# Shaping a minibinder against a DUF4180 protein

A phenylalanine at the end of a helix, with a lysine and an arginine close by, marks a site where greasy and charged side chains sit together. The target is a DUF4180 domain-containing protein from Bacteroidota, and the binder is a helical minibinder of 75 residues.

Target sequence: MEIQFEFYENGETKVAELLSRTLIHSAAEMLDIMMGAYYQGASSLIIHQGHLSGSFFDLKTGVAGDILQKFSTYRMRLAIIGKFDNFSSKSLADFIRESNKFGRINFCGNIEEARLALSK

Starting binder sequence: DSDEEDEGRKRVLLLFARIAAIMANRAEDPDDIDEALAFARWAANRVKPYIDEDPEYREAYGGLLSLIERLEARR

Co-folded model of the target and the binder:
Amino acid sequence: MEIQFEFYENGETKVAELLSRTLIHSAAEMLDIMMGAYYQGASSLIIHQGHLSGSFFDLKTGVAGDILQKFSTYRMRLAIIGKFDNFSSKSLADFIRESNKFGRINFCGNIEEARLALSK
Amino acid sequence: DSDEEDEGRKRVLLLFARIAAIMANRAEDPDDIDEALAFARWAANRVKPYIDEDPEYREAYGGLLSLIERLEARR
Repeated sequence: MEIQFEFYENGETKVAELLSRTLIHSAAEMLDIMMGAYYQGASSLIIHQGHLSGSFFDLKTGVAGDILQKFSTYRMRLAIIGKFDNFSSKSLADFIRESNKFGRINFCGNIEEARLALSK
Repeated sequence: DSDEEDEGRKRVLLLFARIAAIMANRAEDPDDIDEALAFARWAANRVKPYIDEDPEYREAYGGLLSLIERLEARR
């Protein structure tokens, strides 16, 4: 079905929040969504943890790293809203922490945190 | 322009090498070691194509190979 966004003006940036109930399994699928937001003028994307398949959170798949690389390549920023304070592995916690420091992909607890992370 | 793309790629690939090192240094149980190893191998594959372009990529790649060796010894 058609991908739908809600748009926010966030200072000088336009942010797209993914509204569609879709499950993203790969960096290629994420790229399609990212480009959809980009062509509507957004420089940042907000998604929810439920939009991501379990493969994203399994570091052995490479999906998380591939997605981080895609957003960096296209100079888009991502915020993922979810519960990230109870990590099942140290490696995933390390990835999330370092990703938040880098600022390309931001793991946030709510929409207010996501908009703040993307406003910088 | 390819200069901005090259700098963006470099920043993220060096980030992956740094993350691999953090994971390797903090890995204690077998599941963490397996995940750190998988990430280090993935990062090495991403850096490898560029090692002749810039000594920083070559250094990062060498570091990743060293991490992989040490992690494999712990399995």

All structures here are computed models, and every outcome is a prediction drawn from them rather than a measurement. Each variant mutates the binder and is compared with the parent, the best design so far.

## 1. Alanine 36 to leucine

Ala36, on the binder's second helix, only grazes the target's Ser91. Mutating it to leucine is predicted to destabilize the complex greatly, so the parent stays. The variant cannot be placed reliably on the target, which leaves no contacts to explain the loss.

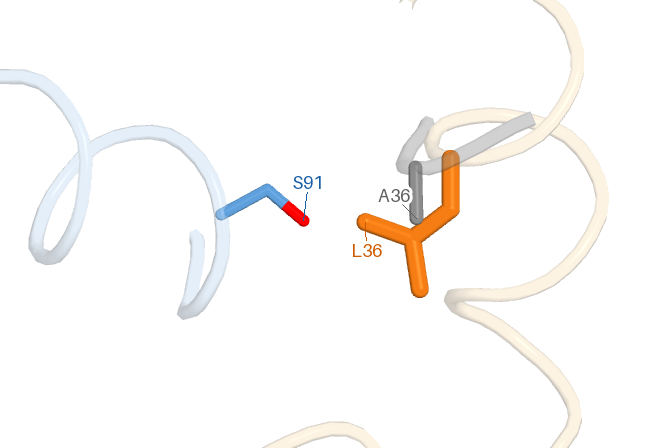
Alanine 36 to leucine beside Ser91, with the old side chain gray, the new one orange and target residues blue. Here and below, any dashes link polar atoms that lie close in one sampled model; the text counts only contacts that most of the models share.

## 2. Methionine 23 to glutamine, aspartate 32 to histidine, arginine 46 to lysine

Met23, on the first helix, rests against the target's Ser91 and Phe95. On the second helix, Asp32 hydrogen-bonds to the backbone of target Lys90, and Arg46 forms a salt bridge with target Asp66. Together the mutations are expected to reduce affinity sharply. No trustworthy binding arrangement emerges, and none of the three can be singled out.

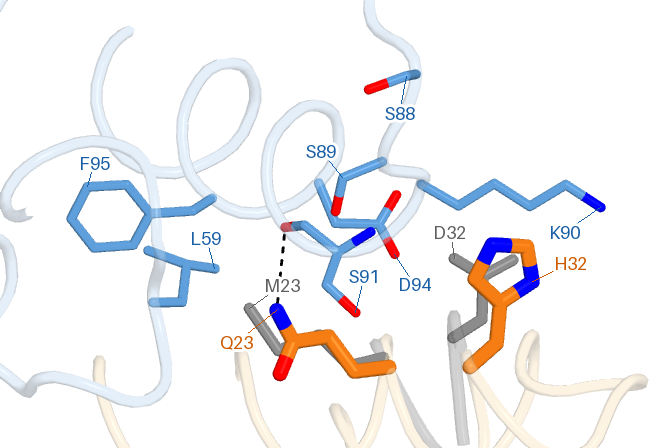
Methionine 23 to glutamine and aspartate 32 to histidine near target Lys90, Ser91 and Phe95.

## 3. Methionine 23 to phenylalanine

Here Met23 alone changes, trading its flexible chain against target Ser91 and Phe95 for a ring. The complex is predicted to be much less stable. Phe23 meets the target's Leu59, Ser91 and Asp94 but misses Phe95. Both residues are hydrophobic, so shape probably matters: methionine can bend into spaces that a rigid ring cannot.

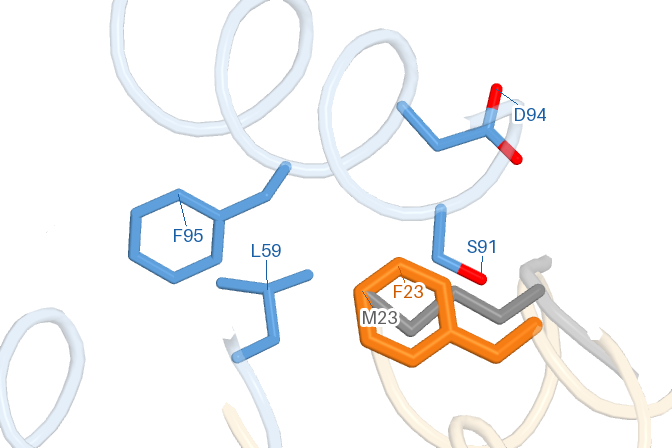
Methionine 23 to phenylalanine among target Leu59, Ser91, Asp94 and Phe95.

## 4. Arginine 46 to glutamine

Arg46 pairs with the target's Asp66. With glutamine in its place, a large drop in affinity is expected. Gln46 only brushes target Gln69, and binder Met23 loses touch with target Phe95. In this parent, the salt bridge may help keep the binder seated.

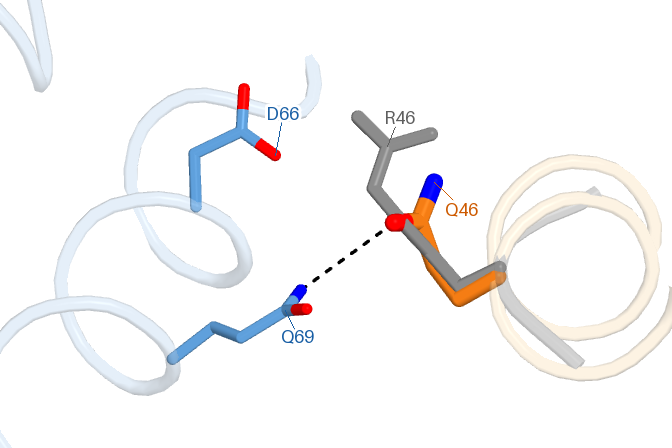
Arginine 46 to glutamine near target Asp66 and Gln69.

## 5. Arginine 18 to methionine

Arg18, on the first helix, makes a salt bridge with the target's Glu98. Methionine is predicted to destabilize the complex severely, and the binder's placement becomes uncertain. A greasy side chain may be a poor neighbor for this acidic residue, though no contacts are available to check that idea.

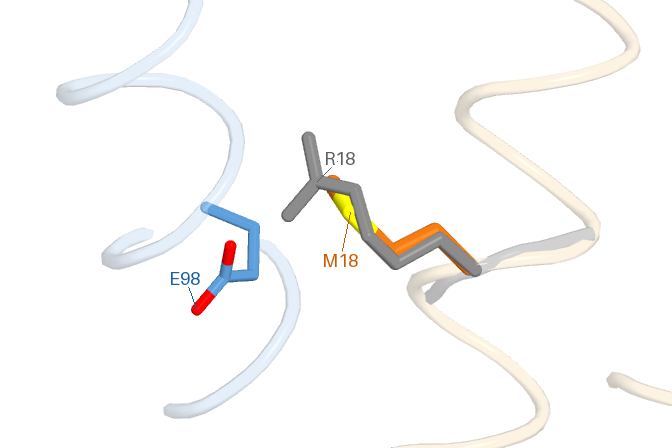
Arginine 18 to methionine beside target Glu98.

## 6. Glutamate 35 to aspartate

Glu35, on the second helix, hydrogen-bonds to the target's Ser89, leans on Ser91 and lies near the like-charged Asp58. Shortening it by one carbon is expected to enhance affinity greatly, and this variant becomes the parent. Asp35 stays near Asp58 and Ser91, but exchanges the Ser89 bond for a salt bridge with target Lys60. The charge is unchanged, so the shorter chain may simply fit better.

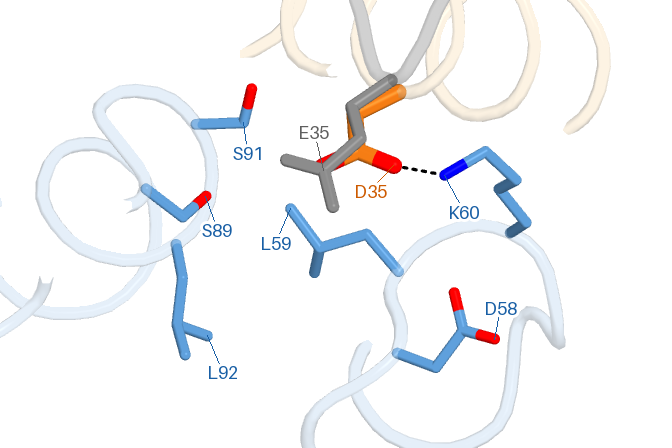
Glutamate 35 to aspartate among target Asp58, Lys60, Ser89 and Ser91.

## 7. Arginine 26 to tyrosine

Arg26, late in the first helix, lies against the target's Asp94 and forms a salt bridge with it, despite the positive Arg97 nearby. Tyrosine is predicted to destabilize the complex heavily. The model finds no dependable way to dock it, but a bulky neutral ring plausibly makes a poor substitute for a flexible cation.

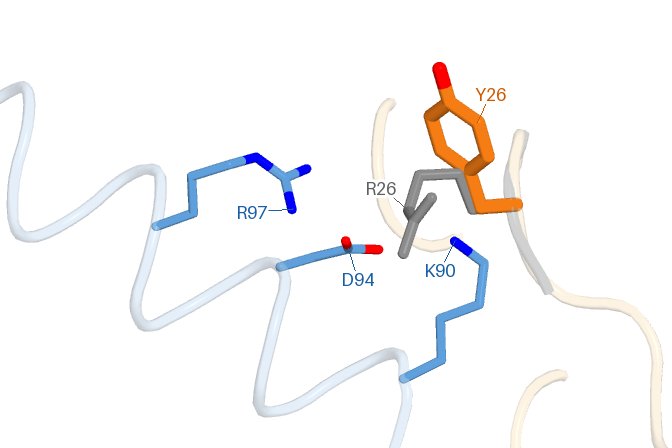
Arginine 26 to tyrosine near target Lys90, Asp94 and Arg97.

## 8. Glutamate 4 to isoleucine, phenylalanine 16 to leucine, isoleucine 22 to leucine

Along the first helix, Glu4 skims the target's Arg75, Phe16 covers its Gly65, Leu68 and Gln69, and Ile22 touches its Asp94 and Glu98. Expected affinity falls steeply with these mutations. Ile4 settles against Arg75, but Leu16 hardly reaches Gly65 and Leu68, and Leu22 keeps only Glu98. Binder Met23 and Asp32 also lose their holds on target Phe95 and Lys90. Losing the aromatic ring is a plausible cause, although it is not tested alone.

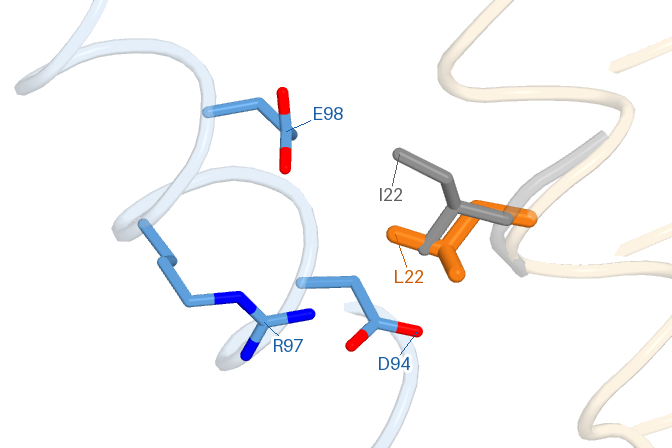
Isoleucine 22 to leucine near target Asp94, Arg97 and Glu98.

## 9. Valine 12 to aspartate, leucine 15 to asparagine, arginine 46 to glutamine

On the first helix, Val12 touches the target's Ser72 and Phe102, and Leu15 also rests on Phe102. Arg46 still pairs with target Asp66. The combination is predicted to stabilize the complex, and all three mutations pass into the new parent.

Asp12 keeps valine's contacts while adding a hydrogen bond to target Ser72 and salt bridges with target Arg75 and Arg104. Asn15 remains on Phe102, binder Phe16 shifts toward that ring, and Gln46 scarcely meets the target. An acid between two arginines is an attractive explanation, but no variant isolates it. Notice that the mutation at 46, costly alone in variant 4, is accommodated in this setting.

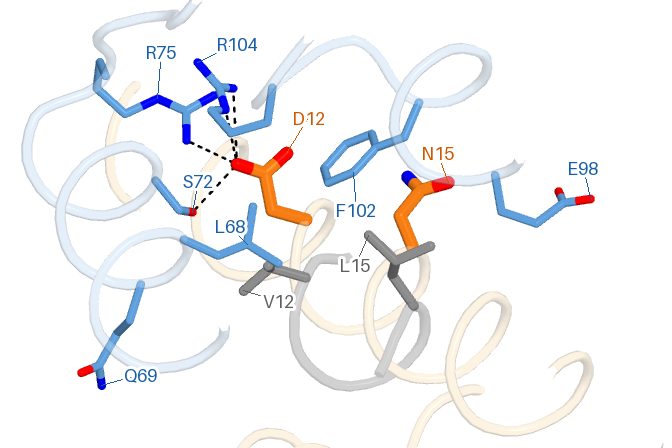
Valine 12 to aspartate and leucine 15 to asparagine near target Ser72, Arg75, Phe102 and Arg104.

## 10. Alanine 27 to aspartate

Ala27, in the loop between the first two helices, lightly touches the target's Ser91. Aspartate here is expected to reduce affinity substantially. It contacts target Lys90 and hydrogen-bonds to Ser91, but also approaches the like-charged Asp94. Farther off, binder Asp12 loses target Arg75 and binder Ile19 loses target Phe95. The larger side chain may push the binder out of position, with repulsion adding to the cost.

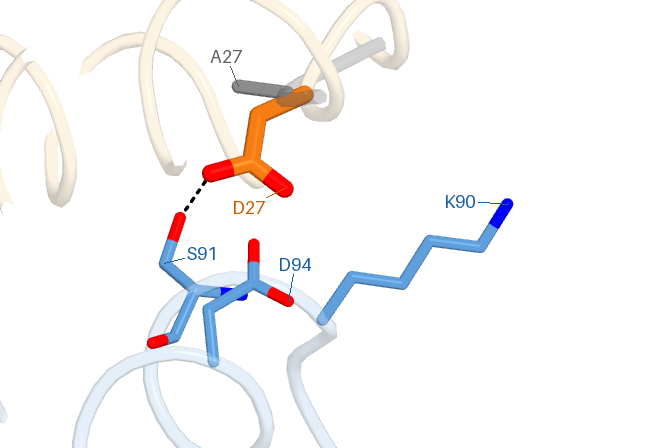
Alanine 27 to aspartate near target Lys90, Ser91 and Asp94.

## 11. Glutamate 5 to aspartate, methionine 23 to phenylalanine, alanine 38 to isoleucine

Glu5 lies against the target's Arg75, Met23 against its Phe95, and Ala38, on the second helix, against its Lys60. The prediction is a strongly destabilized complex. Each replacement keeps its partner, and Phe23 adds target Leu59 and Asp94, yet binder Ile19 comes away from target Phe95 and Phe102. Phe23 is the likeliest cause given variant 3, though Ile38 could contribute.

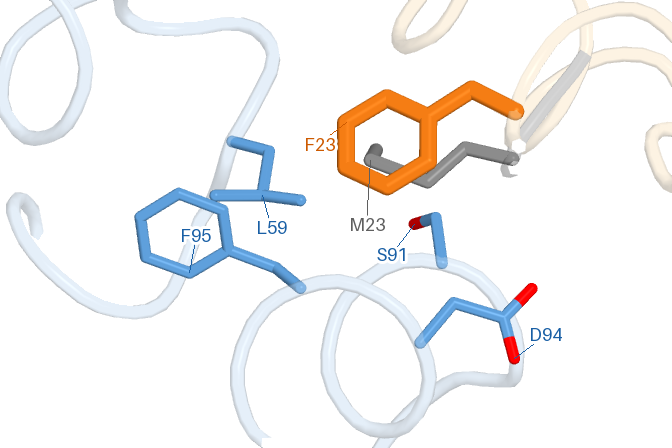
Methionine 23 to phenylalanine among target Leu59, Ser91, Asp94 and Phe95.

## 12. Glutamate 5 to aspartate

Glu5, resting on the target's Arg75 near the start of the first helix, now changes alone. Expected affinity is essentially unchanged, and the parent is kept. Asp5 makes the same contact, suggesting that either acid serves and that the loss in variant 11 comes from its other mutations.

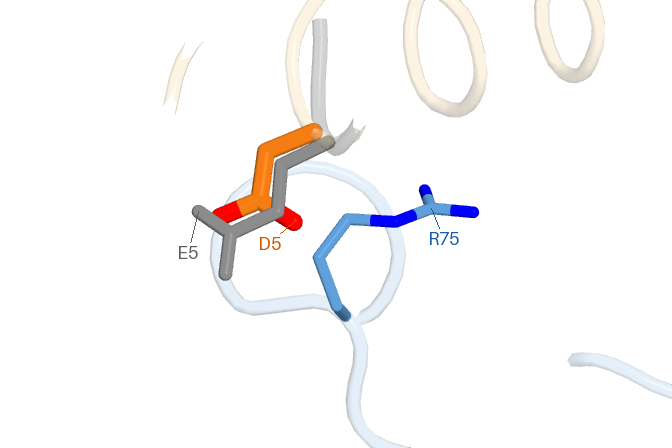
Glutamate 5 to aspartate beside target Arg75.

## 13. Aspartate 32 to tryptophan

In this parent, Asp32 hydrogen-bonds to the target's Ser89 and to the backbone of Lys90 and Ser91. Tryptophan is predicted to destabilize the complex. It merely leans on Lys90, and binder Asp12 loses its bridge to target Arg75. A small acid suits the exposed backbone NH groups at the start of a helix, and tryptophan probably fails because it cannot accept their hydrogen bonds.

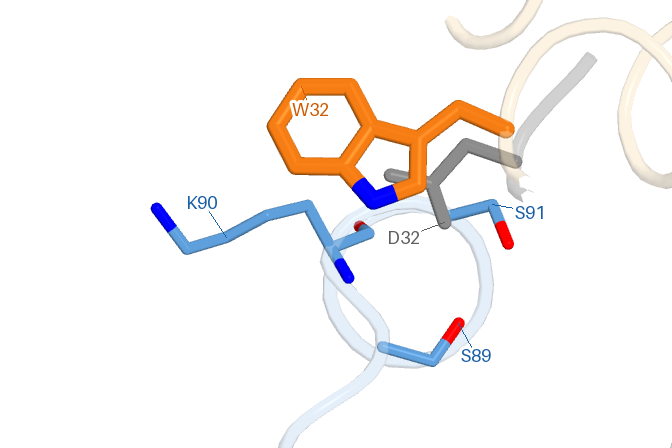
Aspartate 32 to tryptophan near target Ser89, Lys90 and Ser91.

## 14. Isoleucine 22 to valine

Ile22 rests against the target's Glu98. Trimming it to valine leaves the predicted stability about the same, and the parent stands. Val22 still reaches Glu98, so the extra carbon seems dispensable. Binder Asp32 loses its bonds to target Ser89 and Lys90 while binder Arg18 gains one to the Glu98 backbone, a reminder that contacts can shift without changing the outcome.

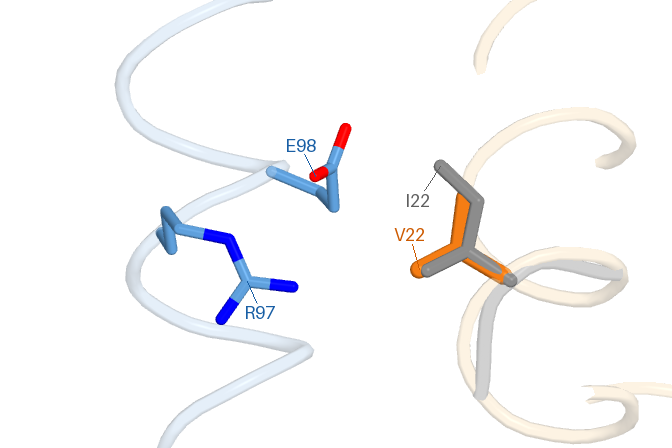
Isoleucine 22 to valine near target Arg97 and Glu98.

## 15. Glycine 8 to alanine, aspartate 12 to valine, arginine 26 to asparagine

Gly8, on the first helix, grazes the target's Arg75. Asp12 bonds to target Ser72, Arg75 and Arg104, and Arg26 engages target Lys90 and Asp94. These mutations are expected to reduce affinity by a wide margin. Ala8 makes no lasting contact, Val12 retains only nonpolar contacts with Ser72 and Phe102, and Asn26 offers Asp94 a hydrogen bond in place of a salt bridge. Losing charge pairs at both ends of the helix is a likely reason, but their shares cannot be separated.

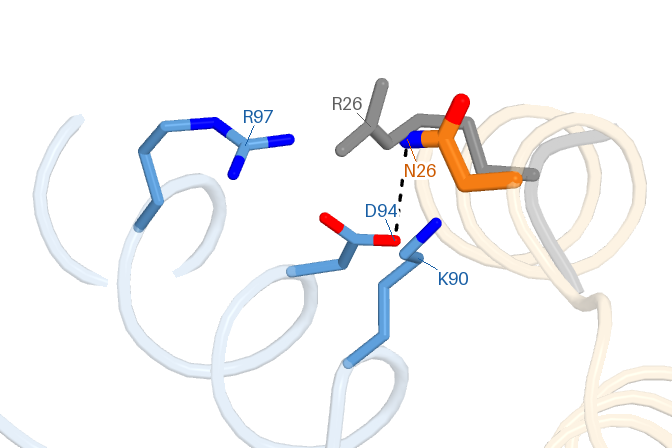
Arginine 26 to asparagine near target Lys90, Asp94 and Arg97.

## 16. Alanine 36 to isoleucine

Ala36 still makes only glancing contact with the target's Ser91. Isoleucine has little effect on expected affinity and is not adopted. Ile36 sits more fully against Ser91, while binder Asp32 eases off target Lys90. Bulk alone therefore cannot explain leucine's result in variant 1; the different branching or the changed parent may matter.

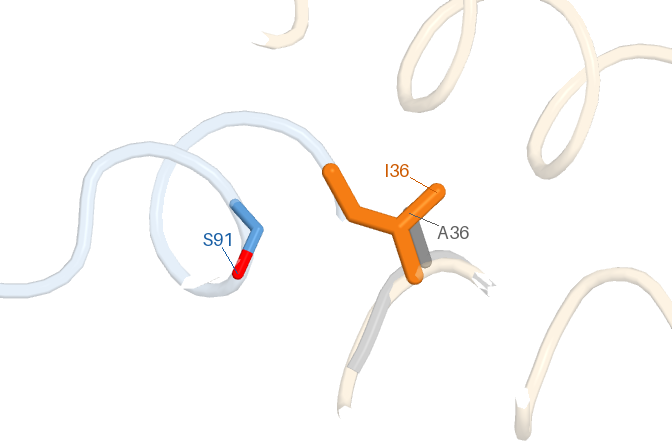
Alanine 36 to isoleucine beside target Ser91.

## 17. Arginine 18 to lysine

Arg18 retains its salt bridge with the target's Glu98. With lysine, the complex is predicted to be about as stable, and the parent remains. Lys18 has no persistent target contact, so the bridge itself appears optional. Methionine's result on the earlier parent may instead reflect the loss of a charged, water-friendly side chain.

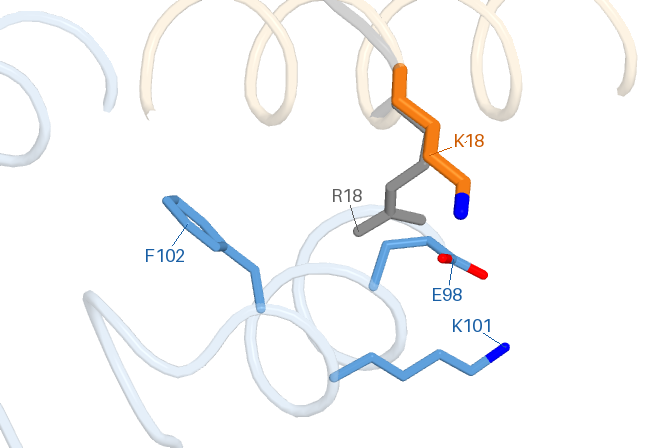
Arginine 18 to lysine near target Glu98, Lys101 and Phe102.

## 18. Aspartate 35 to serine

Asp35 touches the target's Leu59, bonds to both the side chain and backbone of Lys60, and sits near Asp58. Serine is expected to leave affinity much as it is, so aspartate stays. Ser35 keeps only the Leu59 contact. Relief from Asp58 repulsion may offset the lost bonds, and the result supports the idea that shortness drives the gain in variant 6.

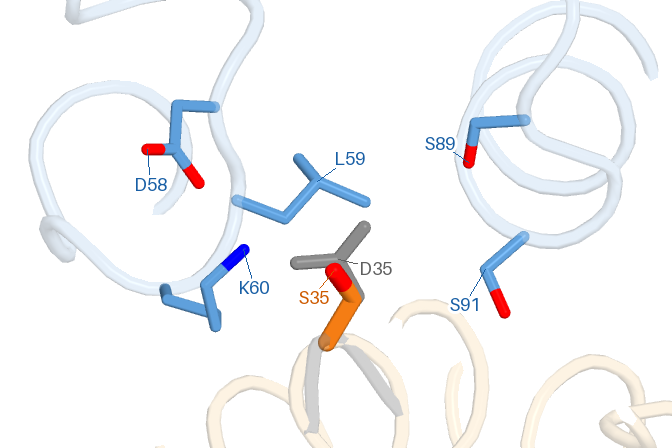
Aspartate 35 to serine among target Asp58, Leu59 and Lys60.

## 19. Alanine 27 to leucine

Ala27 just reaches the target's Ser91 from the binder's loop. A large destabilization is predicted for leucine. Leu27 finds no stable partner, binder Arg26 loses its backbone hydrogen bond with target Lys90, and binder Ile19 again leaves target Phe95. Since an acidic and a hydrophobic replacement both fare badly, this loop probably needs a small residue.

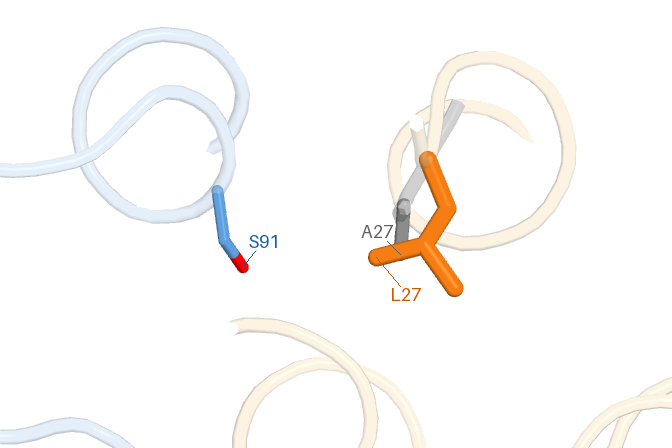
Alanine 27 to leucine beside target Ser91.

## What this target wants from a binder

The best design is variant 9, which carries Asp35 from variant 6 along with Asp12, Asn15 and Gln46. Its modeled interface is confident, and its predicted affinity is far above that of the starting binder.

Final binder sequence: DSDEEDEGRKRDLLNFARIAAIMANRAEDPDDIDDALAFARWAANQVKPYIDEDPEYREAYGGLLSLIERLEARR

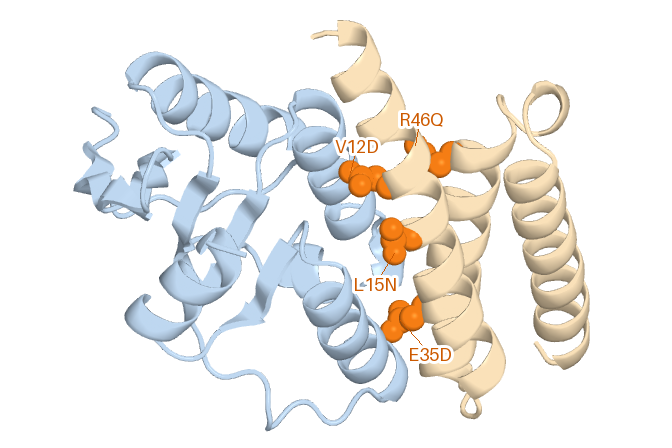
The whole final complex, with the target pale blue, the binder pale orange and side chains that differ from the start as orange spheres.

The predictions favor a hydrophobic center with polar anchors around it. Binder Phe16, Ile19, Met23, Phe39 and Trp42 together cover the target's Leu68, Phe95 and Phe102. Within that group, position 23 prefers flexible methionine to phenylalanine, and Ile19 loses contact with Phe95 in several variants with lower predicted affinity.

At one end, the favored design places an acid at binder position 12 between target Arg75 and Arg104, although its benefit is seen only alongside other mutations. At the other, the predictions favor arginine at 26 facing target Asp94, a small hydrogen-bond acceptor at 32 against target Ser89 to Ser91, and a short polar residue at 35 near target Leu59 and Lys60.

There is some latitude in the binder: either acid at 5, arginine or lysine at 18, and isoleucine or valine at 22. The effects of changes at 36 and 46 vary with the substitution or its context. The predictions argue against enlarging Ala27, putting aromatic rings at 23, 26 or 32, and replacing the charge at 18 with methionine.